# Editing a minibinder against a DUF551 domain protein

The target was a DUF551 domain-containing protein from Noviherbaspirillum humi.

Target sequence: MTSDEYIPPWHNVADQKPDVDTTVLIFNAGANEPVWLGWFDGEIWRYIDGMPAMPSHWTEIPGGPEA

Starting minibinder, 88 residues: QSALEALEAMNEAVARIVVRAIKRAKNKYEGWKKIFERLLRRFKRRNPRLLRLTIKYLEEELKNDPEFAKMPYADEIIERAKAILAEQ

This is the structural model for those sequences.
């Protein structure tokens, strides 16, 4: 029996998107801050300040999804 | 690492990113205020430990980073975060 450790997976944005307007962690290796906060607005990704973002990956913030 | 330890490490990482985002708002803070408030209210509802940790790290940055301490909004966001934590 291996350990049942919780490690949230990083999702490729090409494979799935989070619920619309849900703040998540986003990853862009080329950005000044490779790991940052953002959301998918239904059409494009955005940083927490609302500016367009182009992440390659995302993961959920601990505490689960918004209802 | 255990699931509890992984969750806490993730909470710490998220709180530090939020603090860095707040510190970088600078002259944009007034336009971002509602976005930060909505995020902190979500923390209160869904993960209050994360909200408490964010407040802790904001207070640490206020003490340890003179450039942040000079910003007029630094005290405001900390007081706002504490007020959100105290809401029903």
């Amino acid at each position: 029996m291996t350990s049942d450790e919780y490690i949230p997976p990083w999702h490729n944005v090409a494979d799935q998107k989070p619920d619309v307007d849900t703040t998540v962690l986003i990853f862009n290796a080329g950005a000044n801050e490779p790991v940052w906060l953002g959301w998918f607005d239904g059409e494009i990704w955005r940083y927490i300040d609302g500016m367009p973002a182009m992440p390659s990956h995302w993961t959920e913030i601990p505490g689960g999804p918004e209802a | 690492q255990s699931a509890l330890e992984a969750l806490e490490a993730m909470n710490e990482a998220v709180a530090r990113i939020v603090v860095r985002a707040i510190k970088r708002a600078k002259n944009k803070y007034e336009g971002w205020k509602k976005i930060f408030e909505r995020l902190l209210r979500r923390f209160k509802r869904r993960n209050p430990r994360l909200l408490r940790l964010t407040i802790k790290y904001l207070e640490e940055e206020l003490k340890n980073d003179p450039e942040f301490a000079k910003m007029p909004y630094a005290d405001e966001i900390i007081e706002r975060a504490k007020a959100i934590l105290a809401e029903q």

The site on the target combined hydrophobic strand residues, including Val35, Trp36 and Leu37, with loops carrying Thr23, Ile48, Pro62 and the acidic Glu33, Asp49 and Glu60. Every structure and outcome here was computed, with nothing measured in a lab.

Each step edited the baseline, meaning the best binder so far, and only improvements were carried forward.

## Step 1: Position 32

Leucine went in place of Trp32 in the binder's second helix. The starting design could not be placed reliably on the target, so the tryptophan had no assignable contacts. The edit gave a greatly improved predicted affinity and was kept. Leu32 rested against target Asp49, and its smaller bulk probably let the helix settle.

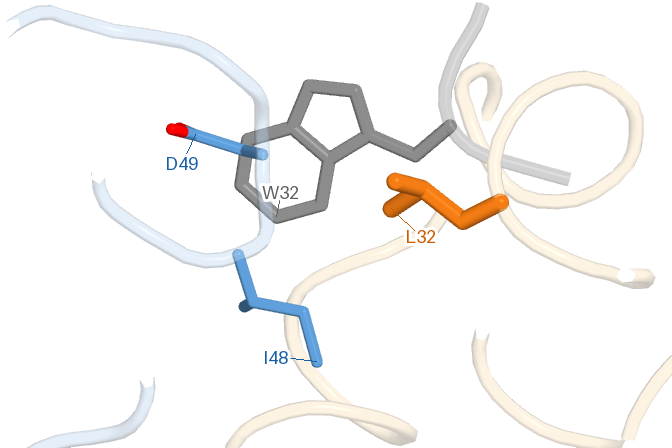
Leucine (orange) in place of Trp32 (gray), with target Ile48 and Asp49 (blue). Each close-up shows one of several predicted models, with close polar atoms joined by dashes; the text goes by what most predictions agree on, which may be fewer bonds.

## Step 2: Position 36

Tyrosine went in place of Phe36, which lay against target Ile48. Upon this edit, the complex was predicted to form more readily, and Tyr36 joined the baseline. The ring still met Ile48, so the contacts did not explain the benefit of the added hydroxyl.

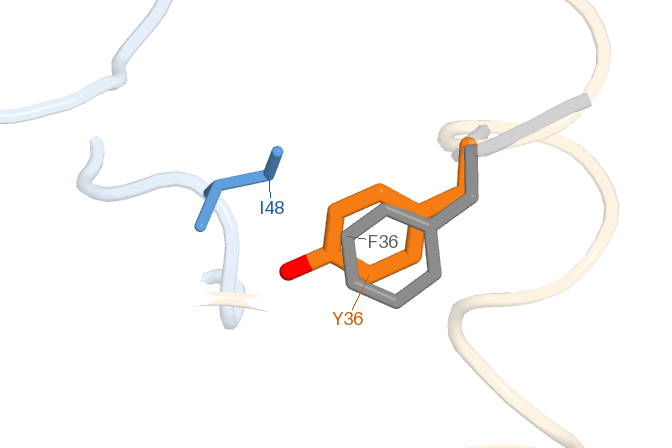
Tyrosine in place of Phe36, with target Ile48.

## Step 3: Position 2

Glycine went in place of Ser2, a loop residue that grazed target Ser3. The modelled association seemed to deteriorate. Gly2 had no stable target contact, and its flexibility may have loosened the start of the first helix.

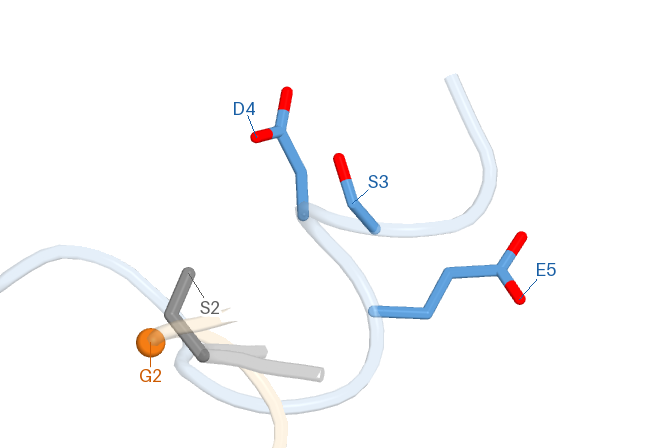
Glycine in place of Ser2, with target Ser3, Asp4 and Glu5.

## Step 4: Position 2

Histidine was tried in place of Ser2, at the same glancing contact with target Ser3. Going by the prediction, this binder plausibly bound worse. Despite its longer reach, His2 found no lasting partner on the target.

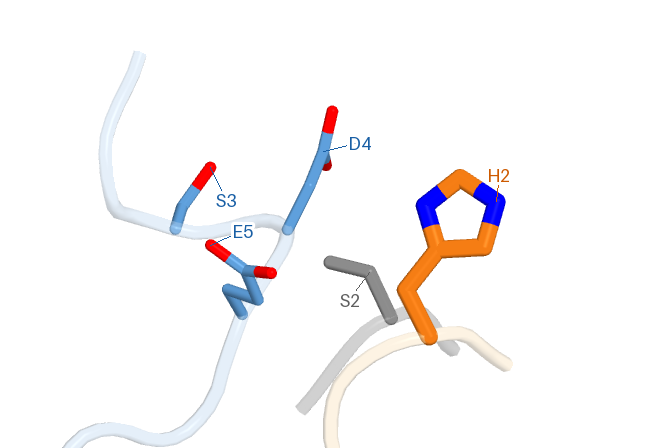
Histidine in place of Ser2, with target Ser3, Asp4 and Glu5.

## Step 5: Position 2

Threonine went in place of Ser2, again beside target Ser3. This binder was predicted to engage about as tightly as the baseline, so serine stayed. Thr2 also lacked a stable contact, making the touch on Ser3 an unlikely explanation for the earlier losses. Serine and threonine can both cap a helix's start with their hydroxyl, which could account for all three results.

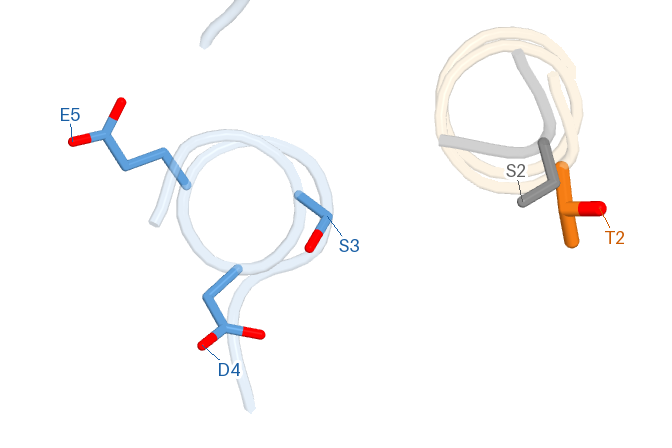
Threonine in place of Ser2, with target Ser3, Asp4 and Glu5.

## Step 6: Position 32

Tryptophan went in place of Leu32, which touched target Asp49, this time with Tyr36 present. Introducing it sharply decreased the predicted affinity. Trp32 reached target Asp49 and Gly50, but binder Val14 lost target Pro62. The bulky indole probably disturbed the seating of both helices, consistent with step 1.

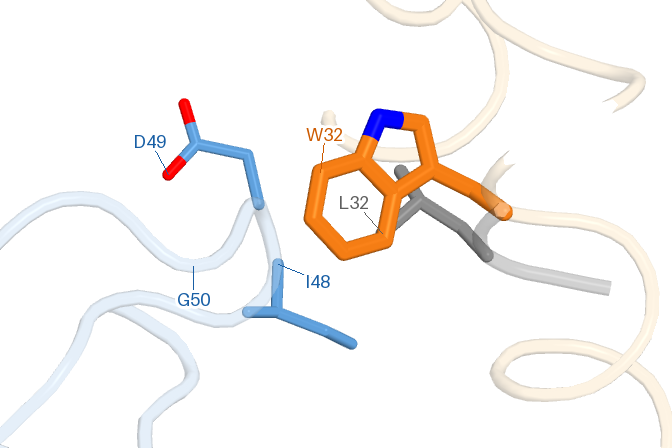
Tryptophan in place of Leu32, with target Ile48, Asp49 and Gly50.

## Step 7: Position 26

Glycine went in place of Lys26, a loop residue with no persistent target contact. Predicted affinity was roughly conserved, and the baseline stood. Gly26 likewise had no partner, although binder Ala3, Leu4 and Leu7 picked up target Tyr6 while Val14 lost target Pro62. Those shifts may have offset each other.

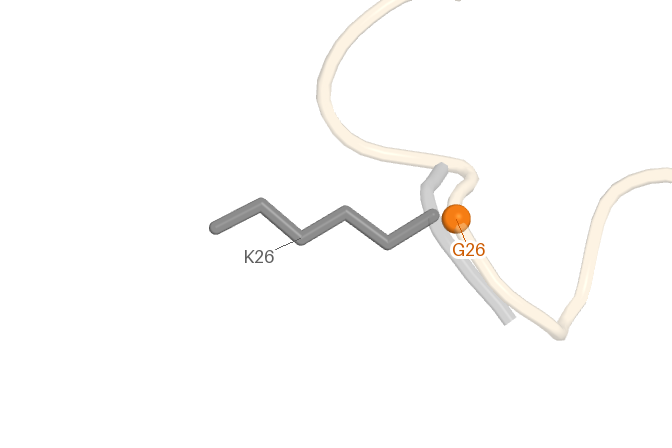
Glycine in place of Lys26, with no target residue near enough to draw.

## Step 8: Position 17

Valine went in place of Ile17, which reached from the first helix to target Val35, Trp36 and Leu37. The complex was predicted to form far less readily. Val17 kept Trp36 and Leu37 but no longer reached Val35. Removing a single carbon probably left a gap in closely fitted hydrophobic packing.

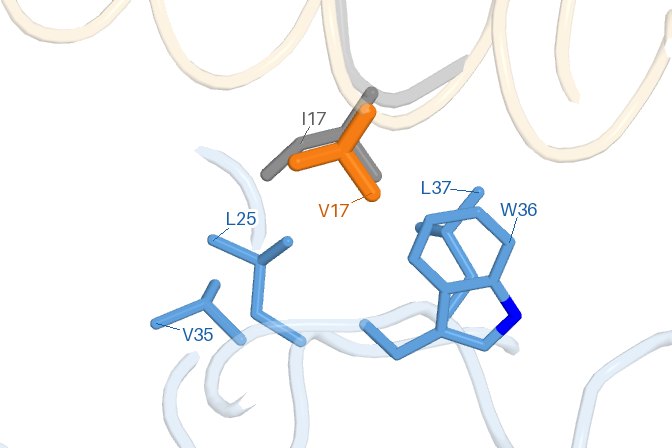
Valine in place of Ile17, with target Leu25, Val35, Trp36 and Leu37.

## Step 9: Position 20

Glutamate went in place of Arg20, a first-helix residue that formed a salt bridge with target Glu33 and leaned on Trp36. With this edit, the modelled association seemed to deteriorate severely. Glu20 still touched Trp36, and binder Leu7 gained target Tyr6, but the bridge was gone. Reversing the charge likely turned attraction to Glu33 into repulsion.

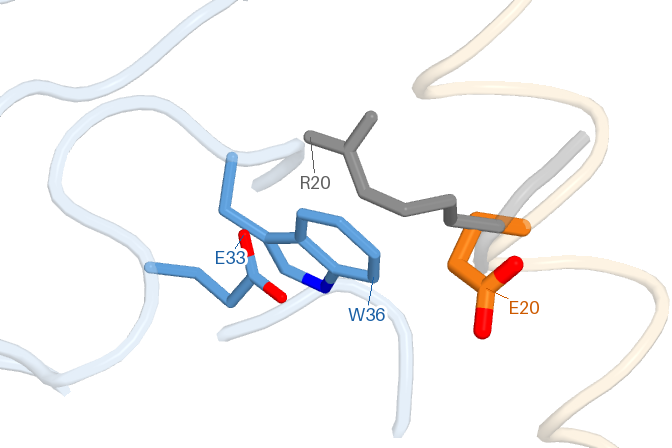
Glutamate in place of Arg20, with target Glu33 and Trp36.

## Step 10: Positions 6 and 39

Leucine went in place of Ala6 in the first helix, and glutamine in place of Leu39 in the second. The old residues touched target Tyr6 and Thr23, respectively. With both edits, the binder was expected to bind much worse.

Leu6 met target Glu5 and Tyr6, while Gln39 hydrogen-bonded to Thr23 and touched Trp39 and Ile48. Packing shifted elsewhere, with binder Val14 trading target Pro62 for Leu37, Ile17 losing target Val35, and Ile35 losing target Ile48. This suggested a poorer seating, though the step alone could not separate the two edits.

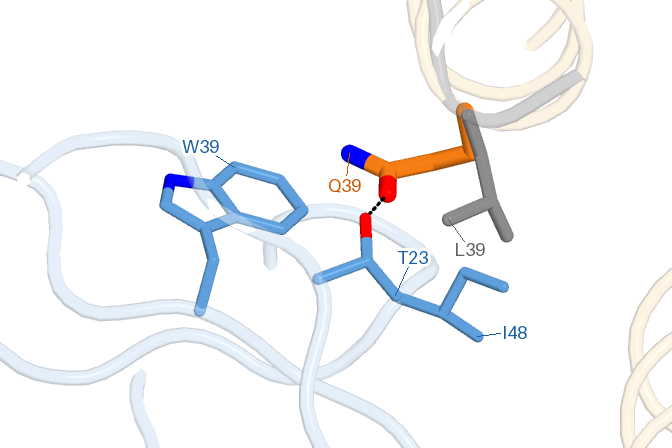
Glutamine in place of Leu39, with the old binder overlaid on the new pose and target Thr23, Trp39 and Ile48 shown.

## Step 11: Positions 20 and 21

Glutamates went in place of Arg20 and Ala21. Both old residues contacted target Trp36, and the arginine also paired with Glu33. This binder was predicted to engage far less tightly than the baseline, and no reliable binding arrangement emerged. Since Glu20 alone had retained one, Glu21 probably added harm by pushing bulk and charge against the target's indole.

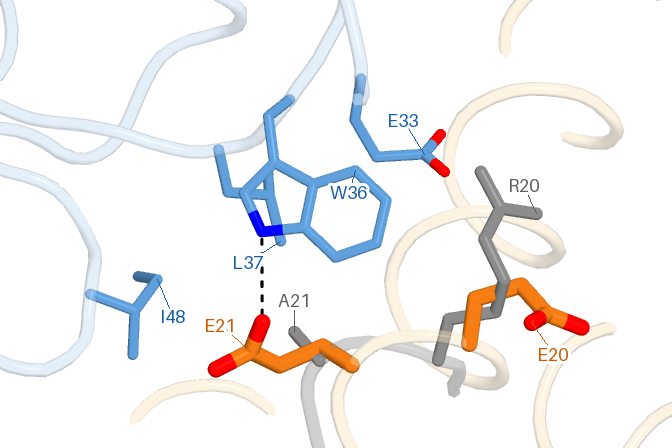
Glutamates in place of Arg20 and Ala21, with target Glu33, Trp36, Leu37 and Ile48.

## Step 12: Position 39

Arginine went in place of Leu39, which sat against target Thr23. Introducing it greatly decreased the computed affinity. The binder's placement became too uncertain to assign contacts. A long, charged side chain was probably hard to accommodate where leucine had fitted.

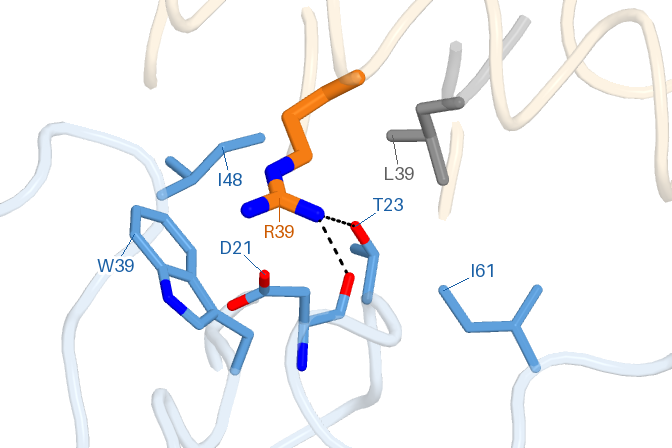
Arginine in place of Leu39, with target Asp21, Thr23, Trp39, Ile48 and Ile61.

## Step 13: Position 39

Glutamine alone went in place of Leu39, the neighbour of target Thr23. It gave a badly compromised predicted affinity, so a large loss did not require the Leu6 of step 10.

Gln39 hydrogen-bonded to Thr23 and touched Ile48. Although some contacts appeared elsewhere, binder Val14, Ile17 and Val18 lost target Pro62, Val35 and Leu37, respectively. Together with the arginine result, this suggested a need for nonpolar packing, since a hydrogen bond may not repay the cost of stripping water from an amide.

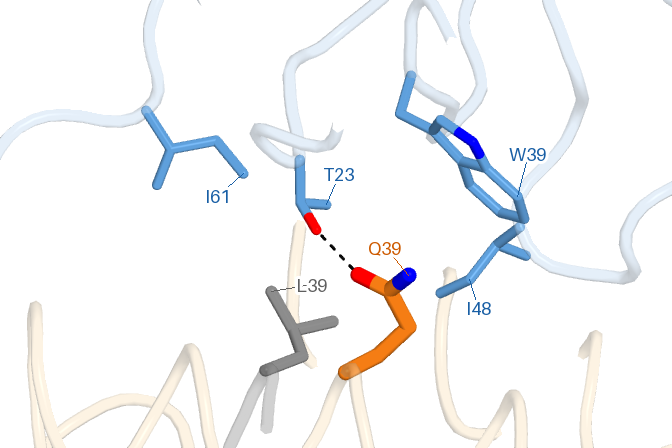
Glutamine in place of Leu39, with target Thr23, Trp39, Ile48 and Ile61.

## Step 14: Position 14

Tyrosine went in place of Val14, a first-helix residue resting on target Pro62. Upon this edit, the complex was expected to form much less readily. Tyr14 spread across target Leu25, Leu37, Ile61 and Pro62, and other contacts appeared, but binder Arg46 lost its backbone hydrogen bond to target Gly64. The ring may have acted as a wedge, touching more surface while spoiling the fit nearby.

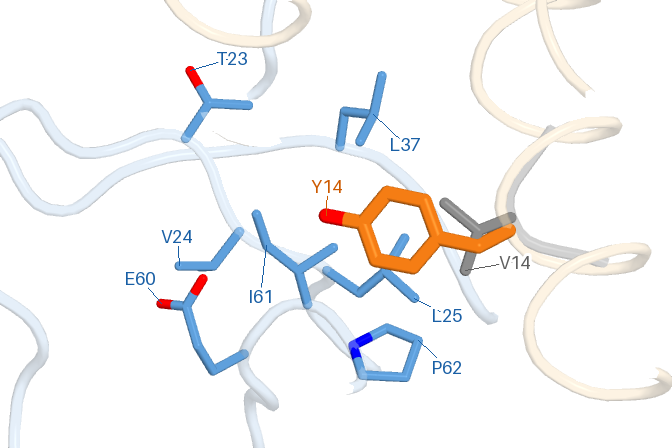
Tyrosine in place of Val14, with target residues including Leu25, Leu37, Ile61 and Pro62.

## Step 15: Positions 42 and 43

Lysine went in place of Arg42 and leucine in place of Phe43, both in the second helix. The arginine had hydrogen-bonded to the backbone of target Thr23, and the phenylalanine had lain against Ile61. Going by the prediction, the binder plausibly bound better, and both edits entered the baseline.

Lys42 kept the backbone bond and added a hydrogen bond to target Thr22, a salt bridge with Glu60 and packing against Ile61, which Leu43 only brushed. Binder Arg46 also gained a bridge to Glu60, and Leu7 met target Tyr6. Better charge pairing was a likely reason, but neither edit was tested alone.

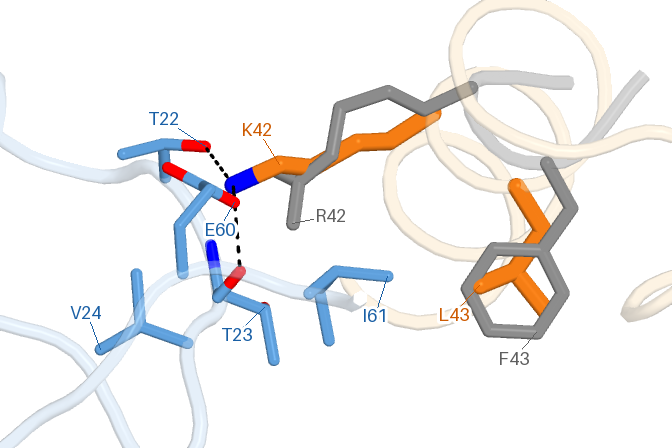
Lysine in place of Arg42 and leucine in place of Phe43, with target Thr22, Thr23, Val24, Glu60 and Ile61.

## Step 16: Position 46

Aspartate went in place of Arg46, at the end of the second helix. The arginine had packed and paired with target Glu60 and hydrogen-bonded to the backbones of Ile61 and Gly64. This binder was predicted to engage less tightly than the baseline. Asp46 kept only the main-chain bond to Gly64, and binder Lys42 lost its bonds to target Thr22 and Thr23. A short acid near Glu60 probably unsettled the surrounding polar network.

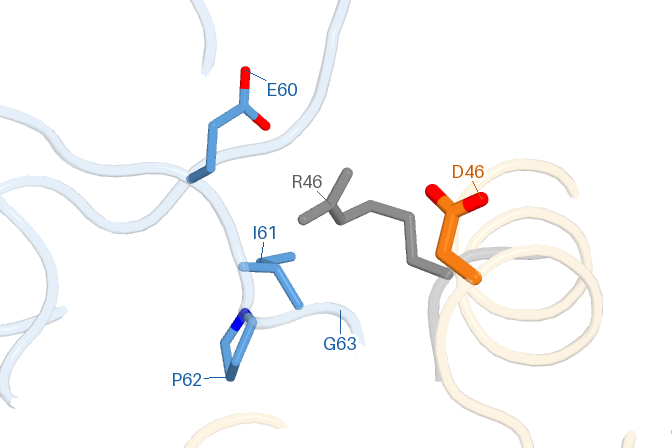
Aspartate in place of Arg46, with target Glu60, Ile61, Pro62 and Gly63.

## Step 17: Positions 24 and 42

Methionine went in place of Arg24 and leucine in place of Lys42. From the first helix, Arg24 had bridged to target Glu33 and touched Trp36, while Lys42 had engaged target Thr22, Thr23, Glu60 and Ile61. Introducing the pair decreased the predicted affinity.

Met24 retained only Trp36, and Leu42 simply rested on Thr23. Binder Ile17 and Tyr36 also lost target Val35 and Ile48, respectively. Removing the salt bridges probably mattered, though each edit's share was unresolved.

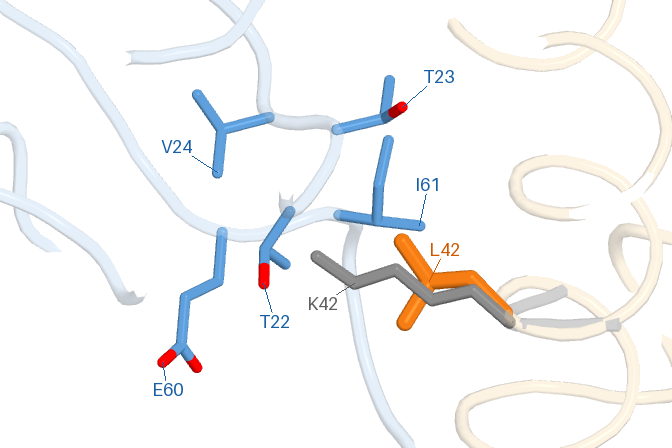
Leucine in place of Lys42, with target Thr22, Thr23, Val24, Glu60 and Ile61.

## The final design and what the target wants

The best design came from step 15 and carried Leu32, Tyr36, Lys42 and Leu43. It had a confidently modelled interface and was predicted to bind far better than the start.

Final sequence: QSALEALEAMNEAVARIVVRAIKRAKNKYEGLKKIYERLLRKLKRRNPRLLRLTIKYLEEELKNDPEFAKMPYADEIIERAKAILAEQ

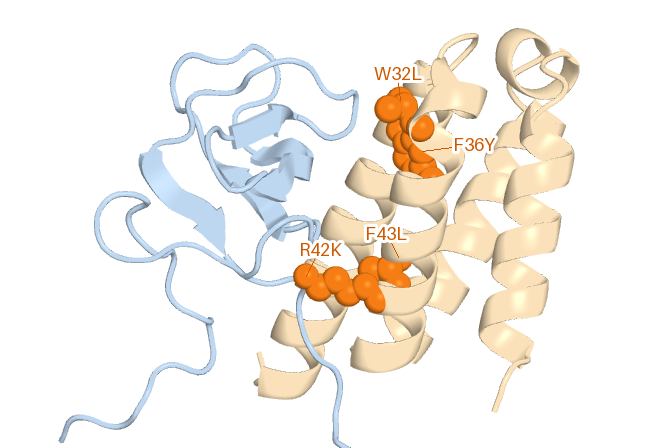
The final complex, with the target pale blue, the binder pale orange and side chains that differ from the start as orange spheres.

The predictions favored closely sized hydrophobic side chains on both helices: binder Val14 on target Pro62, Ile17 across Val35 to Leu37, Leu32 beside Asp49, and Leu39 on Thr23. Tyrosine was preferred to phenylalanine at position 36, against target Ile48, and a small residue probably suited position 21, against target Trp36.

Around that packing, they favored positive charges facing the target's acids, with binder Arg20 and Arg24 at Glu33, and Lys42 and Arg46 at Glu60. Binder Lys28 also paired with target Asp49, though it was never varied. Serine or threonine suited position 2.

The predictions argued against large aromatics at binder positions 14 and 32, a shorter side chain at 17, polar or charged residues at 39, and acids at 20, 46 and probably 21. Extra contacts were no guarantee of better predicted binding when the fit suffered elsewhere.